# Nanobody variants against a YolD-like protein

The target is a YolD-like protein from Bacillaceae.

Target sequence: MFEPKPVFTTKPVQSQIMPEIIKGMLDSIMDMKRVTKVDYLQTFDISISSNGKNTYINHSQEEPHFRKQLTLTNVNNTFKGTVFIIDDSKTITVMLAEEY

Starting nanobody, numbered sequentially rather than by an antibody scheme: EVQLVESGGGLVQPGGSLRLSCAASGFTISDHTMSWVRQAPGKGLEWIGRIDVDGKTKYNPSLQSLVTISRDNSKNTLYLQMNSLRAEDTATYYCARELDDYFFLYYWGQGTTVTVSS

The predicted pose of the binder on its target:
């Protein structure tokens, strides 16, 4: 899972989520891969600090159950919500949870 | 605002040739690695190839004898030349701008449709 292959964003992701956030999420999957088996579906809950300067990303998977939190500073992010990153064996797709 | 607009699709006979164009705006194509991908009806996405900032190309091995990627920096336009077209080359063709080491195709267009039929 999550071997080198094309990574696509959906049109809603392209319009709402800056590429720096998506790179942070992909890096987080690769880091998780070093310590646990990675599942085909990776979940990211994205929120913003009260002063707007920090983006919090809660990265999780169901099986095996694993979670971690990332903080990105000074990225000018306005997106809040849940993102899925899915490996379907040929490609990796970044989509909003409501698109699933 | 980054925009990519593909054009040049249409109906072509088997054995024919076609050149697709991808007009870029909001960025300079020679500063980025650019890619072509396609999706046949009812199939997944298939990577065709890329051209990097140095102008070096790399292709999907299954397609490399049929396709050539080039660009015209003065027109900010990417091209895909396809030759010896077959019915299985019927697909929607997309251009994309790569961002990073992950084959990250963040920016991609609406596509142009190629139909190969007698």
């Amino acid at each position: 899972m999550f071997e080198p292959k094309p990574v696509f964003t959906t049109k809603p992701v392209q319009s709402q989520i800056m590429p720096e956030i998506i790179k942070g999420m992909l890096d987080s999957i690769m880091d998780m891969k070093r310590v646990t088996k990675v599942d085909y579906l990776q979940t990211f809950d994205i929120s913003i600090s009260s002063n707007g300067k920090n983006t919090y990303i809660n990265h999780s998977q169901e099986e095996p159950h694993f979670r971690k939190q990332l903080t990105l500073t000074n990225v000018n992010n306005t997106f809040k919500g849940t993102v899925f990153i899915i490996d379907d064996s040929k490609t990796i797709t970044v989509m909003l949870a409501e698109e699933y | 605002e980054v925009q990519l607009v593909e054009s040049g699709g249409g109906l072509v006979q088997p054995g024919g040739s076609l050149r697709l164009s991808c007009a870029a705006s909001g960025f300079t194509i020679s500063d980025h690695t650019m890619s072509w991908v396609r999706q046949a009806p009812g199939k997944g996405l298939e990577w065709i190839g890329r051209i990097d900032v140095d102008g070096k190309t790399k292709y999907n091995p299954s397609l490399q004898s049929l396709v050539t990627i080039s660009r015209d920096n003065s027109k900010n336009t990417l091209y895909l030349q396809m030759n010896s077209l077959r019915a299985e080359d019927t697909a929607t063709y997309y251009c994309a701008r790569e961002l990073d080491d992950y084959f990250f195709l963040y920016y991609w267009g609406q596509g142009t449709t190629v139909t190969v039929s007698s």

All structures and binding effects described here are inferred by computation, not observed in experiments.

## L105M

Binder Leu105, in CDR3, pairs its backbone with target Val7 and rests against target Phe8. Variant L105M is predicted to roughly preserve affinity, and the starting design remains the baseline. The variant cannot be placed reliably on the target, so it is unclear whether methionine keeps those contacts.

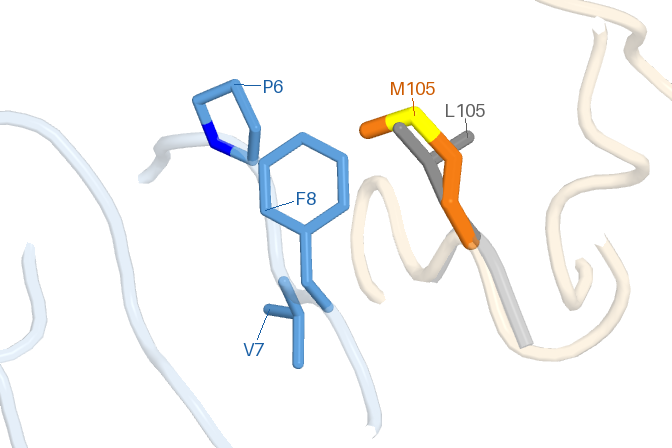
L105M beside target Pro6, Val7 and Phe8, with the old side chain gray, the new one orange and target residues blue. Throughout, dashed lines are the polar contacts of just the one model drawn; the text goes by what most predictions agree on, which may be fewer bonds.

## F104L

Binder Phe104 lies against target Val7, Thr9 and Ile22, where a strand meets a helix. With F104L, binding is expected to improve greatly, and this variant becomes the baseline.

Leucine keeps the contacts with target Val7 and Ile22 but gives up Thr9. Nearby, binder Asp101 now reaches target Lys23, while the backbone of binder Tyr106 loses its hydrogen bond to target Gln14. A smaller aliphatic side chain probably fits between strand and helix more easily than a rigid ring.

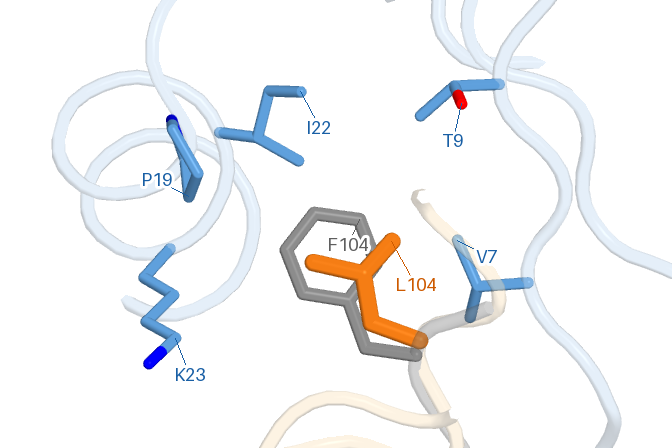
F104L among target Val7, Thr9, Pro19, Ile22 and Lys23.

## F103W

Binder Phe103 covers target Lys5 and Pro6 and forms a backbone hydrogen bond with target Val7. The sequence containing F103W is modelled as binding about as tightly as the baseline, and is not kept. Tryptophan makes the same contacts, so its larger ring seems to add little.

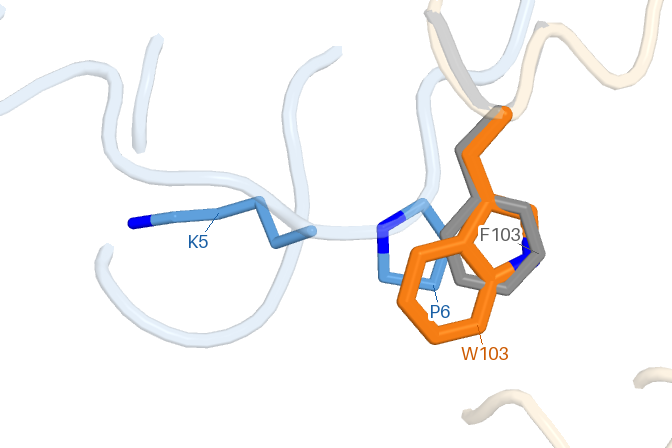
F103W beside target Lys5 and Pro6.

## D54G, D101F, F103W and L104V

Binder Asp54, in CDR2, has no stable target contact, whereas Asp101 forms a salt bridge with target Lys23. Binder Phe103 covers target Lys5 and Pro6, and binder Leu104 touches target Val7 and Ile22. The variant combining D54G, D101F, F103W and L104V is predicted to enhance affinity, and all four changes enter the baseline.

Phe101 trades the salt bridge for packing along target Pro19, Ile22 and Lys23. Trp103 extends to target Pro4, Val104 keeps leucine's partners, and Gly54 stays off the interface. The backbone of binder Leu105 gains a hydrogen bond to target Thr9, and binder Trp108 shifts its packing from target Lys11 to Phe8. Broader nonpolar coverage may explain the gain, but no single change can be credited.

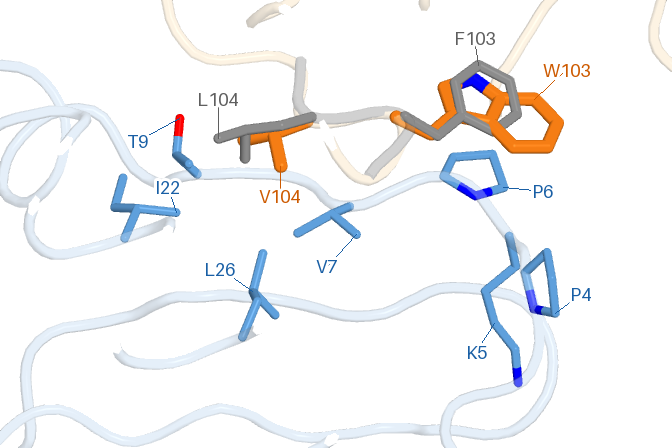
F103W and L104V with target Pro4, Lys5, Pro6, Val7, Thr9, Ile22 and Leu26.

## M34T

Binder Met34, in CDR1, makes no lasting contact with the target. If M34T were made, predicted binding would be essentially untouched, so methionine stays. Threonine does not engage the target either. Binder Trp108 picks up a contact with target Gln14, without evident benefit.

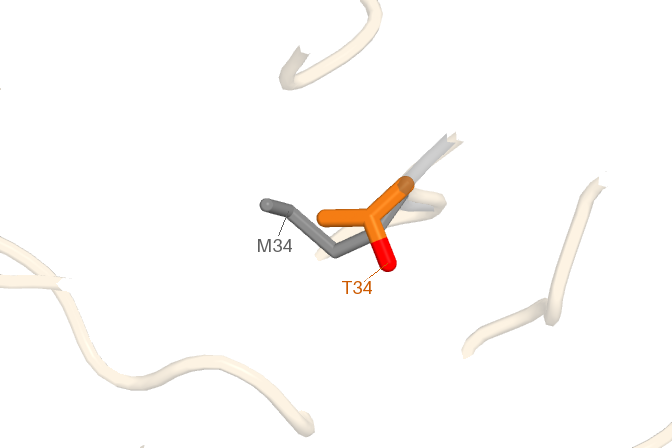
M34T, with no target residue near enough to draw.

## Y102L

Binder Tyr102 lies along target Leu26, Asp27 and Met30 and hydrogen-bonds to Asp27. The sequence containing Y102L is computed to bind far more loosely, and the baseline keeps tyrosine.

Leucine touches only target Lys23, and neighbouring binder Phe101 loses its hold on target Pro19, Ile22 and Lys23. Tyrosine probably suits this helix because it offers both a long, flat surface for the nonpolar residues and a hydrogen-bonding group for the aspartate. Leucine offers neither.

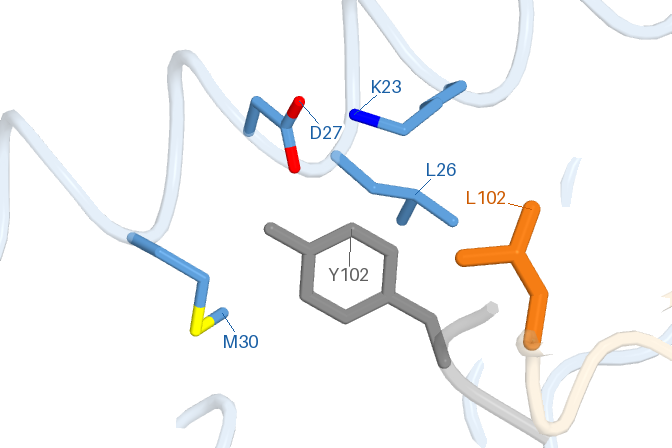
Y102L beside target Lys23, Leu26, Asp27 and Met30.

## D31S

Binder Asp31 sits in CDR1 without a steady partner on the target. Variant D31S is predicted to be affinity-preserving and is not adopted. Serine also stays clear of the target, which suggests that the charge here matters little.

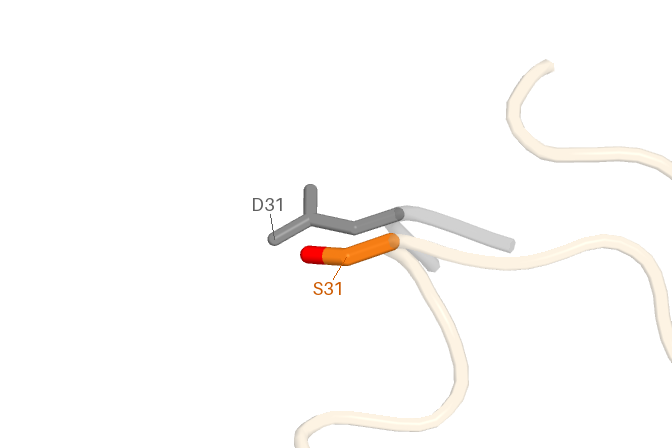
D31S, with no target residue within drawing range.

## K58Y

Binder Lys58, in CDR2, does not consistently touch the target. With K58Y, binding is expected to stay much the same, and the baseline stands. The tyrosine finds no partner, so the added aromatic surface presumably goes unused.

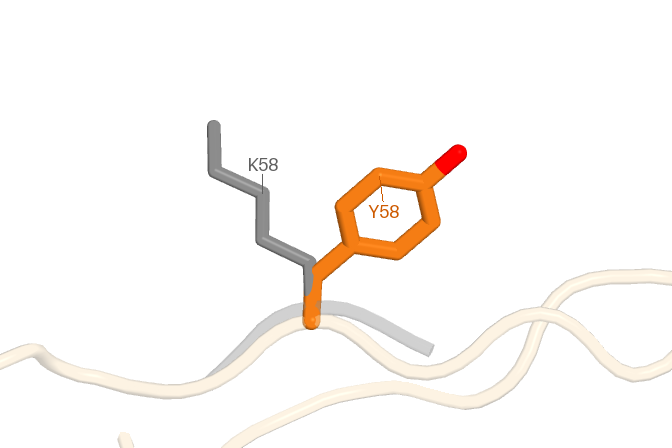
K58Y, with no target residue close enough to show.

## T33A

Binder Thr33 is another CDR1 residue with no stable target contact. The sequence containing T33A is predicted to bind more tightly and becomes the baseline.

Alanine makes no contact of its own, but the interface shifts elsewhere. Binder Trp47 gains packing on target Phe8, and binder Trp108 on target Gln14. Backbone hydrogen bonds from binder Tyr106 to target Thr9 and from binder Trp108 to target Lys11 disappear. The effect may be indirect, as these contacts do not clearly explain it.

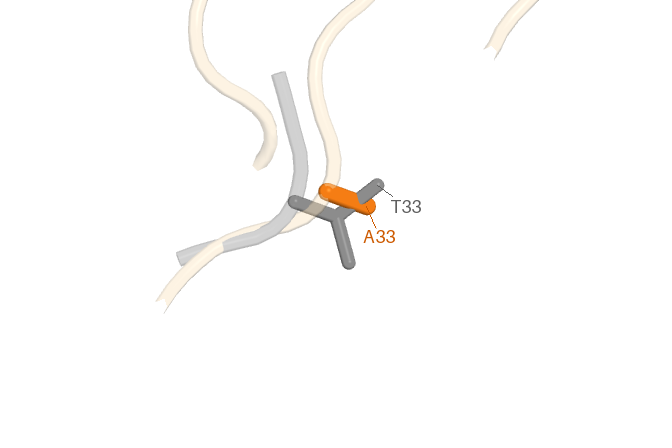
T33A, with no target residue near enough to draw.

## D31S, L99A, D100E and W103R

Binder Asp31 and Asp100 have no steady target contacts in the baseline. Binder Leu99 touches target Pro19, and binder Trp103 covers target Pro4, Lys5 and Pro6 while pairing with the Val7 backbone. The variant carrying D31S, L99A, D100E and W103R is predicted to lower affinity sharply and is dropped.

Ser31 and Glu100 remain off the interface, Ala99 no longer reaches target Pro19, and Arg103 only grazes target Val7. Binder Val104 also loses target Ile22. New contacts from binder Phe101 to target Leu26 and from binder Gly109 to target Lys11 do not compensate. The losses at positions 99 and 103 are the likeliest causes, though their shares cannot be separated.

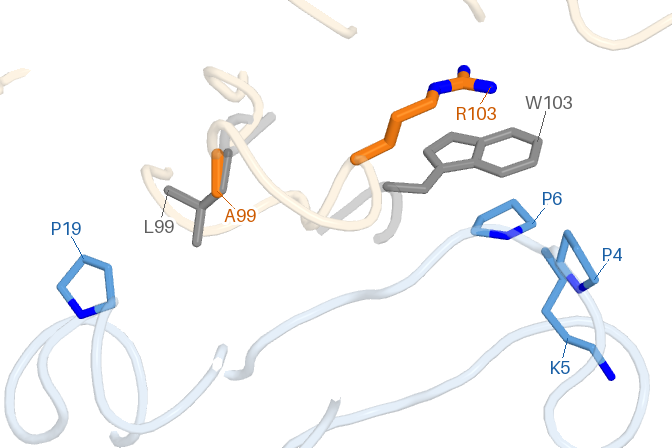
W103R and L99A with target Pro4, Lys5, Pro6 and Pro19.

## Y106N

Binder Tyr106 nestles among target Gln14, Pro19 and Ile22 and hydrogen-bonds to the backbone of target Gln14 and Ile17. If Y106N were made, modelled binding would be severely compromised, so tyrosine stays.

Asparagine still touches target Gln14 and forms a hydrogen bond to Thr9, but appears too short to fill the site or reach the same backbone groups. Binder Trp47 and Trp108 lose target Phe8, and binder Trp103 loses target Pro4, although binder Phe101 gains target Leu26. The tyrosine may therefore help seat the wider interface.

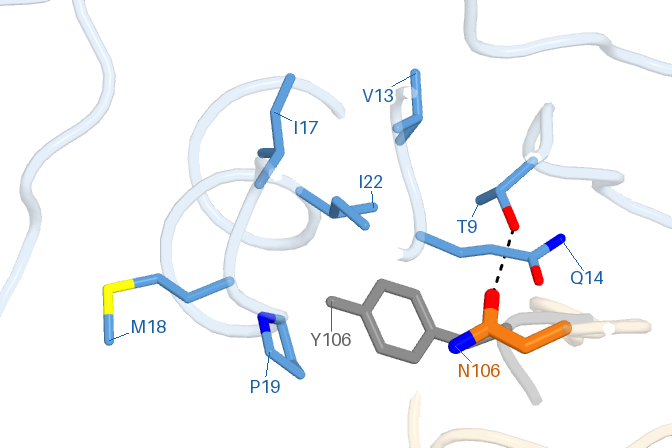
Y106N among target Thr9, Gln14, Ile17, Pro19 and Ile22.

## F101L, Y102L, V104L and Y106F

Binder Phe101 and Tyr102 line the target helix from Pro19 to Met30. Binder Val104 bridges target Val7 and Ile22, and binder Tyr106 bonds to the target backbone at Gln14 and Ile17. The sequence containing F101L, Y102L, V104L and Y106F is predicted to bind much more loosely and is not kept.

No dependable pose emerges, so the new contacts are unknown. Y102L is damaging alone and could be sufficient explanation. Removing the hydroxyl at position 106 may add to the loss.

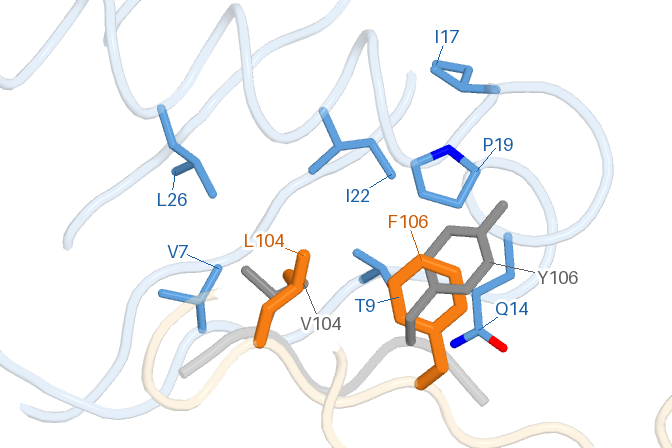
Y106F and V104L with target Val7, Thr9, Gln14, Ile17, Pro19, Ile22 and Leu26.

## F101L, Y102Q, L105K and Y106F

Binder Phe101, Tyr102 and Tyr106 face the target's helical surface, while binder Leu105 runs along target Val7, Phe8 and Thr9. The variant with F101L, Y102Q, L105K and Y106F is computed to be strongly affinity-lowering, and the baseline is unchanged.

Its placement is too uncertain to read contacts from. Plausibly, glutamine cannot replace the ring at position 102, and lysine brings an unwelcome charge beside target Phe8, but none of these changes is tested alone.

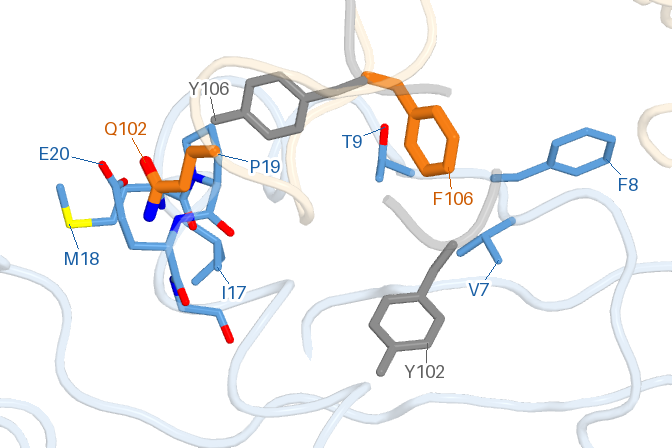
Y106F and Y102Q, with the variant laid onto the baseline's pose, alongside target Val7 to Thr9 and Ile17 to Ile21.

## W103F

Binder Trp103 spans target Pro4, Lys5 and Pro6. With W103F restoring the original residue, binding is expected to be about the same, and tryptophan is retained. Phenylalanine loses target Pro4 but keeps Lys5, Pro6 and the backbone bond to Val7. As with the earlier F103W, either ring seems sufficient.

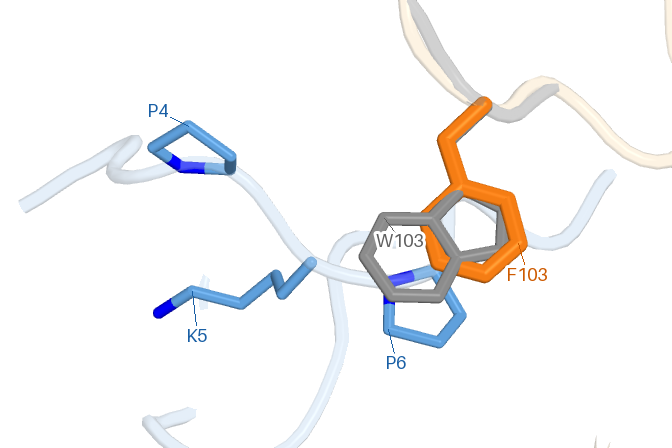
W103F beside target Pro4, Lys5 and Pro6.

## Y106I

Binder Tyr106 combines packing on target Gln14, Pro19 and Ile22 with hydrogen bonds to the target backbone. The sequence containing Y106I is modelled as binding far more loosely and is set aside.

Isoleucine touches only target Gln14. Binder Trp47, Trp103 and Trp108 lose target Phe8, Pro4 and Gln14 respectively, though Trp108 regains its backbone bond to target Lys11. Since asparagine also fares badly, this site probably needs tyrosine's reach and shape, beyond polarity or hydrophobicity alone.

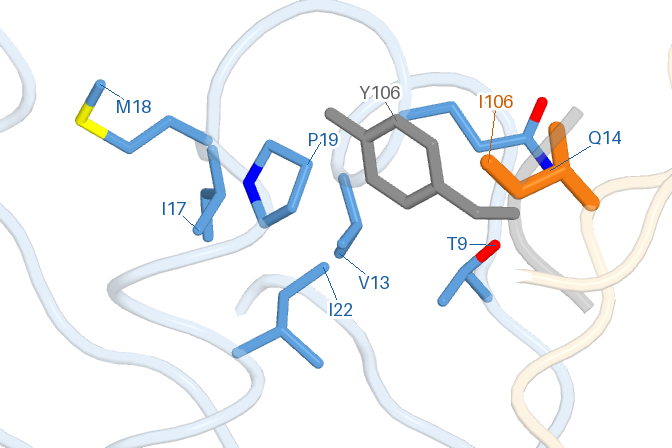
Y106I among target Thr9, Gln14, Ile17, Pro19 and Ile22.

## F101E

Binder Phe101 rests on target Pro19, Ile22 and Lys23. Variant F101E is predicted to roughly preserve affinity, and phenylalanine stays. Glutamate gives up target Pro19 and Ile22 but lies against Lys23 and forms a salt bridge with it, as aspartate does in an earlier baseline. The charge pair seems to offset the lost packing.

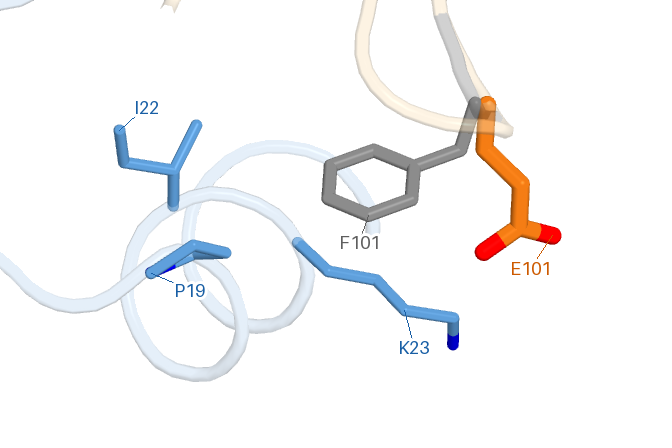
F101E beside target Pro19, Ile22 and Lys23.

## T33A, D54G, D101F, F103W and F104V together

The best design overall carries these five changes from the starting nanobody. It is predicted to bind far better than the start, and its interface is modelled with confidence.

Final sequence: EVQLVESGGGLVQPGGSLRLSCAASGFTISDHAMSWVRQAPGKGLEWIGRIDVGGKTKYNPSLQSLVTISRDNSKNTLYLQMNSLRAEDTATYYCARELDFYWVLYYWGQGTTVTVSS

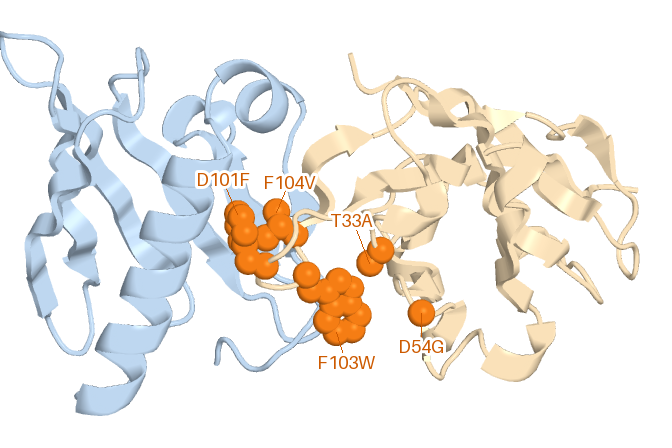
The whole final complex, with the target pale blue, the binder pale orange and the side chains that differ from the start as orange spheres.

## What this target wants from a binder

The predictions favor a CDR3 that pairs with the target's Val7 to Thr9 strand through the backbone of binder positions 103 and 105. Around it, binder Leu105 and framework residues Val37, Leu45, Trp47 and Trp108 give target Phe8 a nonpolar seat.

The clearest side-chain preferences are binder Tyr102, against target Leu26, Asp27 and Met30, and binder Tyr106, among target Gln14, Ile17, Pro19 and Ile22. Both combine ring packing with hydrogen bonding. Binder position 104 favors a compact aliphatic residue, with leucine tested alone and valine only in combination. Position 103 accepts phenylalanine or tryptophan, and position 101 accepts either a ring or an acid beside target Lys23. Away from the interface, binder Ala33 is favored for unclear reasons, while the single changes at 31, 34 and 58 make little difference.

The predictions argue against replacing either tyrosine with a shorter, nonaromatic side chain, and against phenylalanine at 104. Alanine at 99, arginine at 103, lysine at 105 and phenylalanine at 106 also warrant caution, though they appear only in combinations that fare poorly.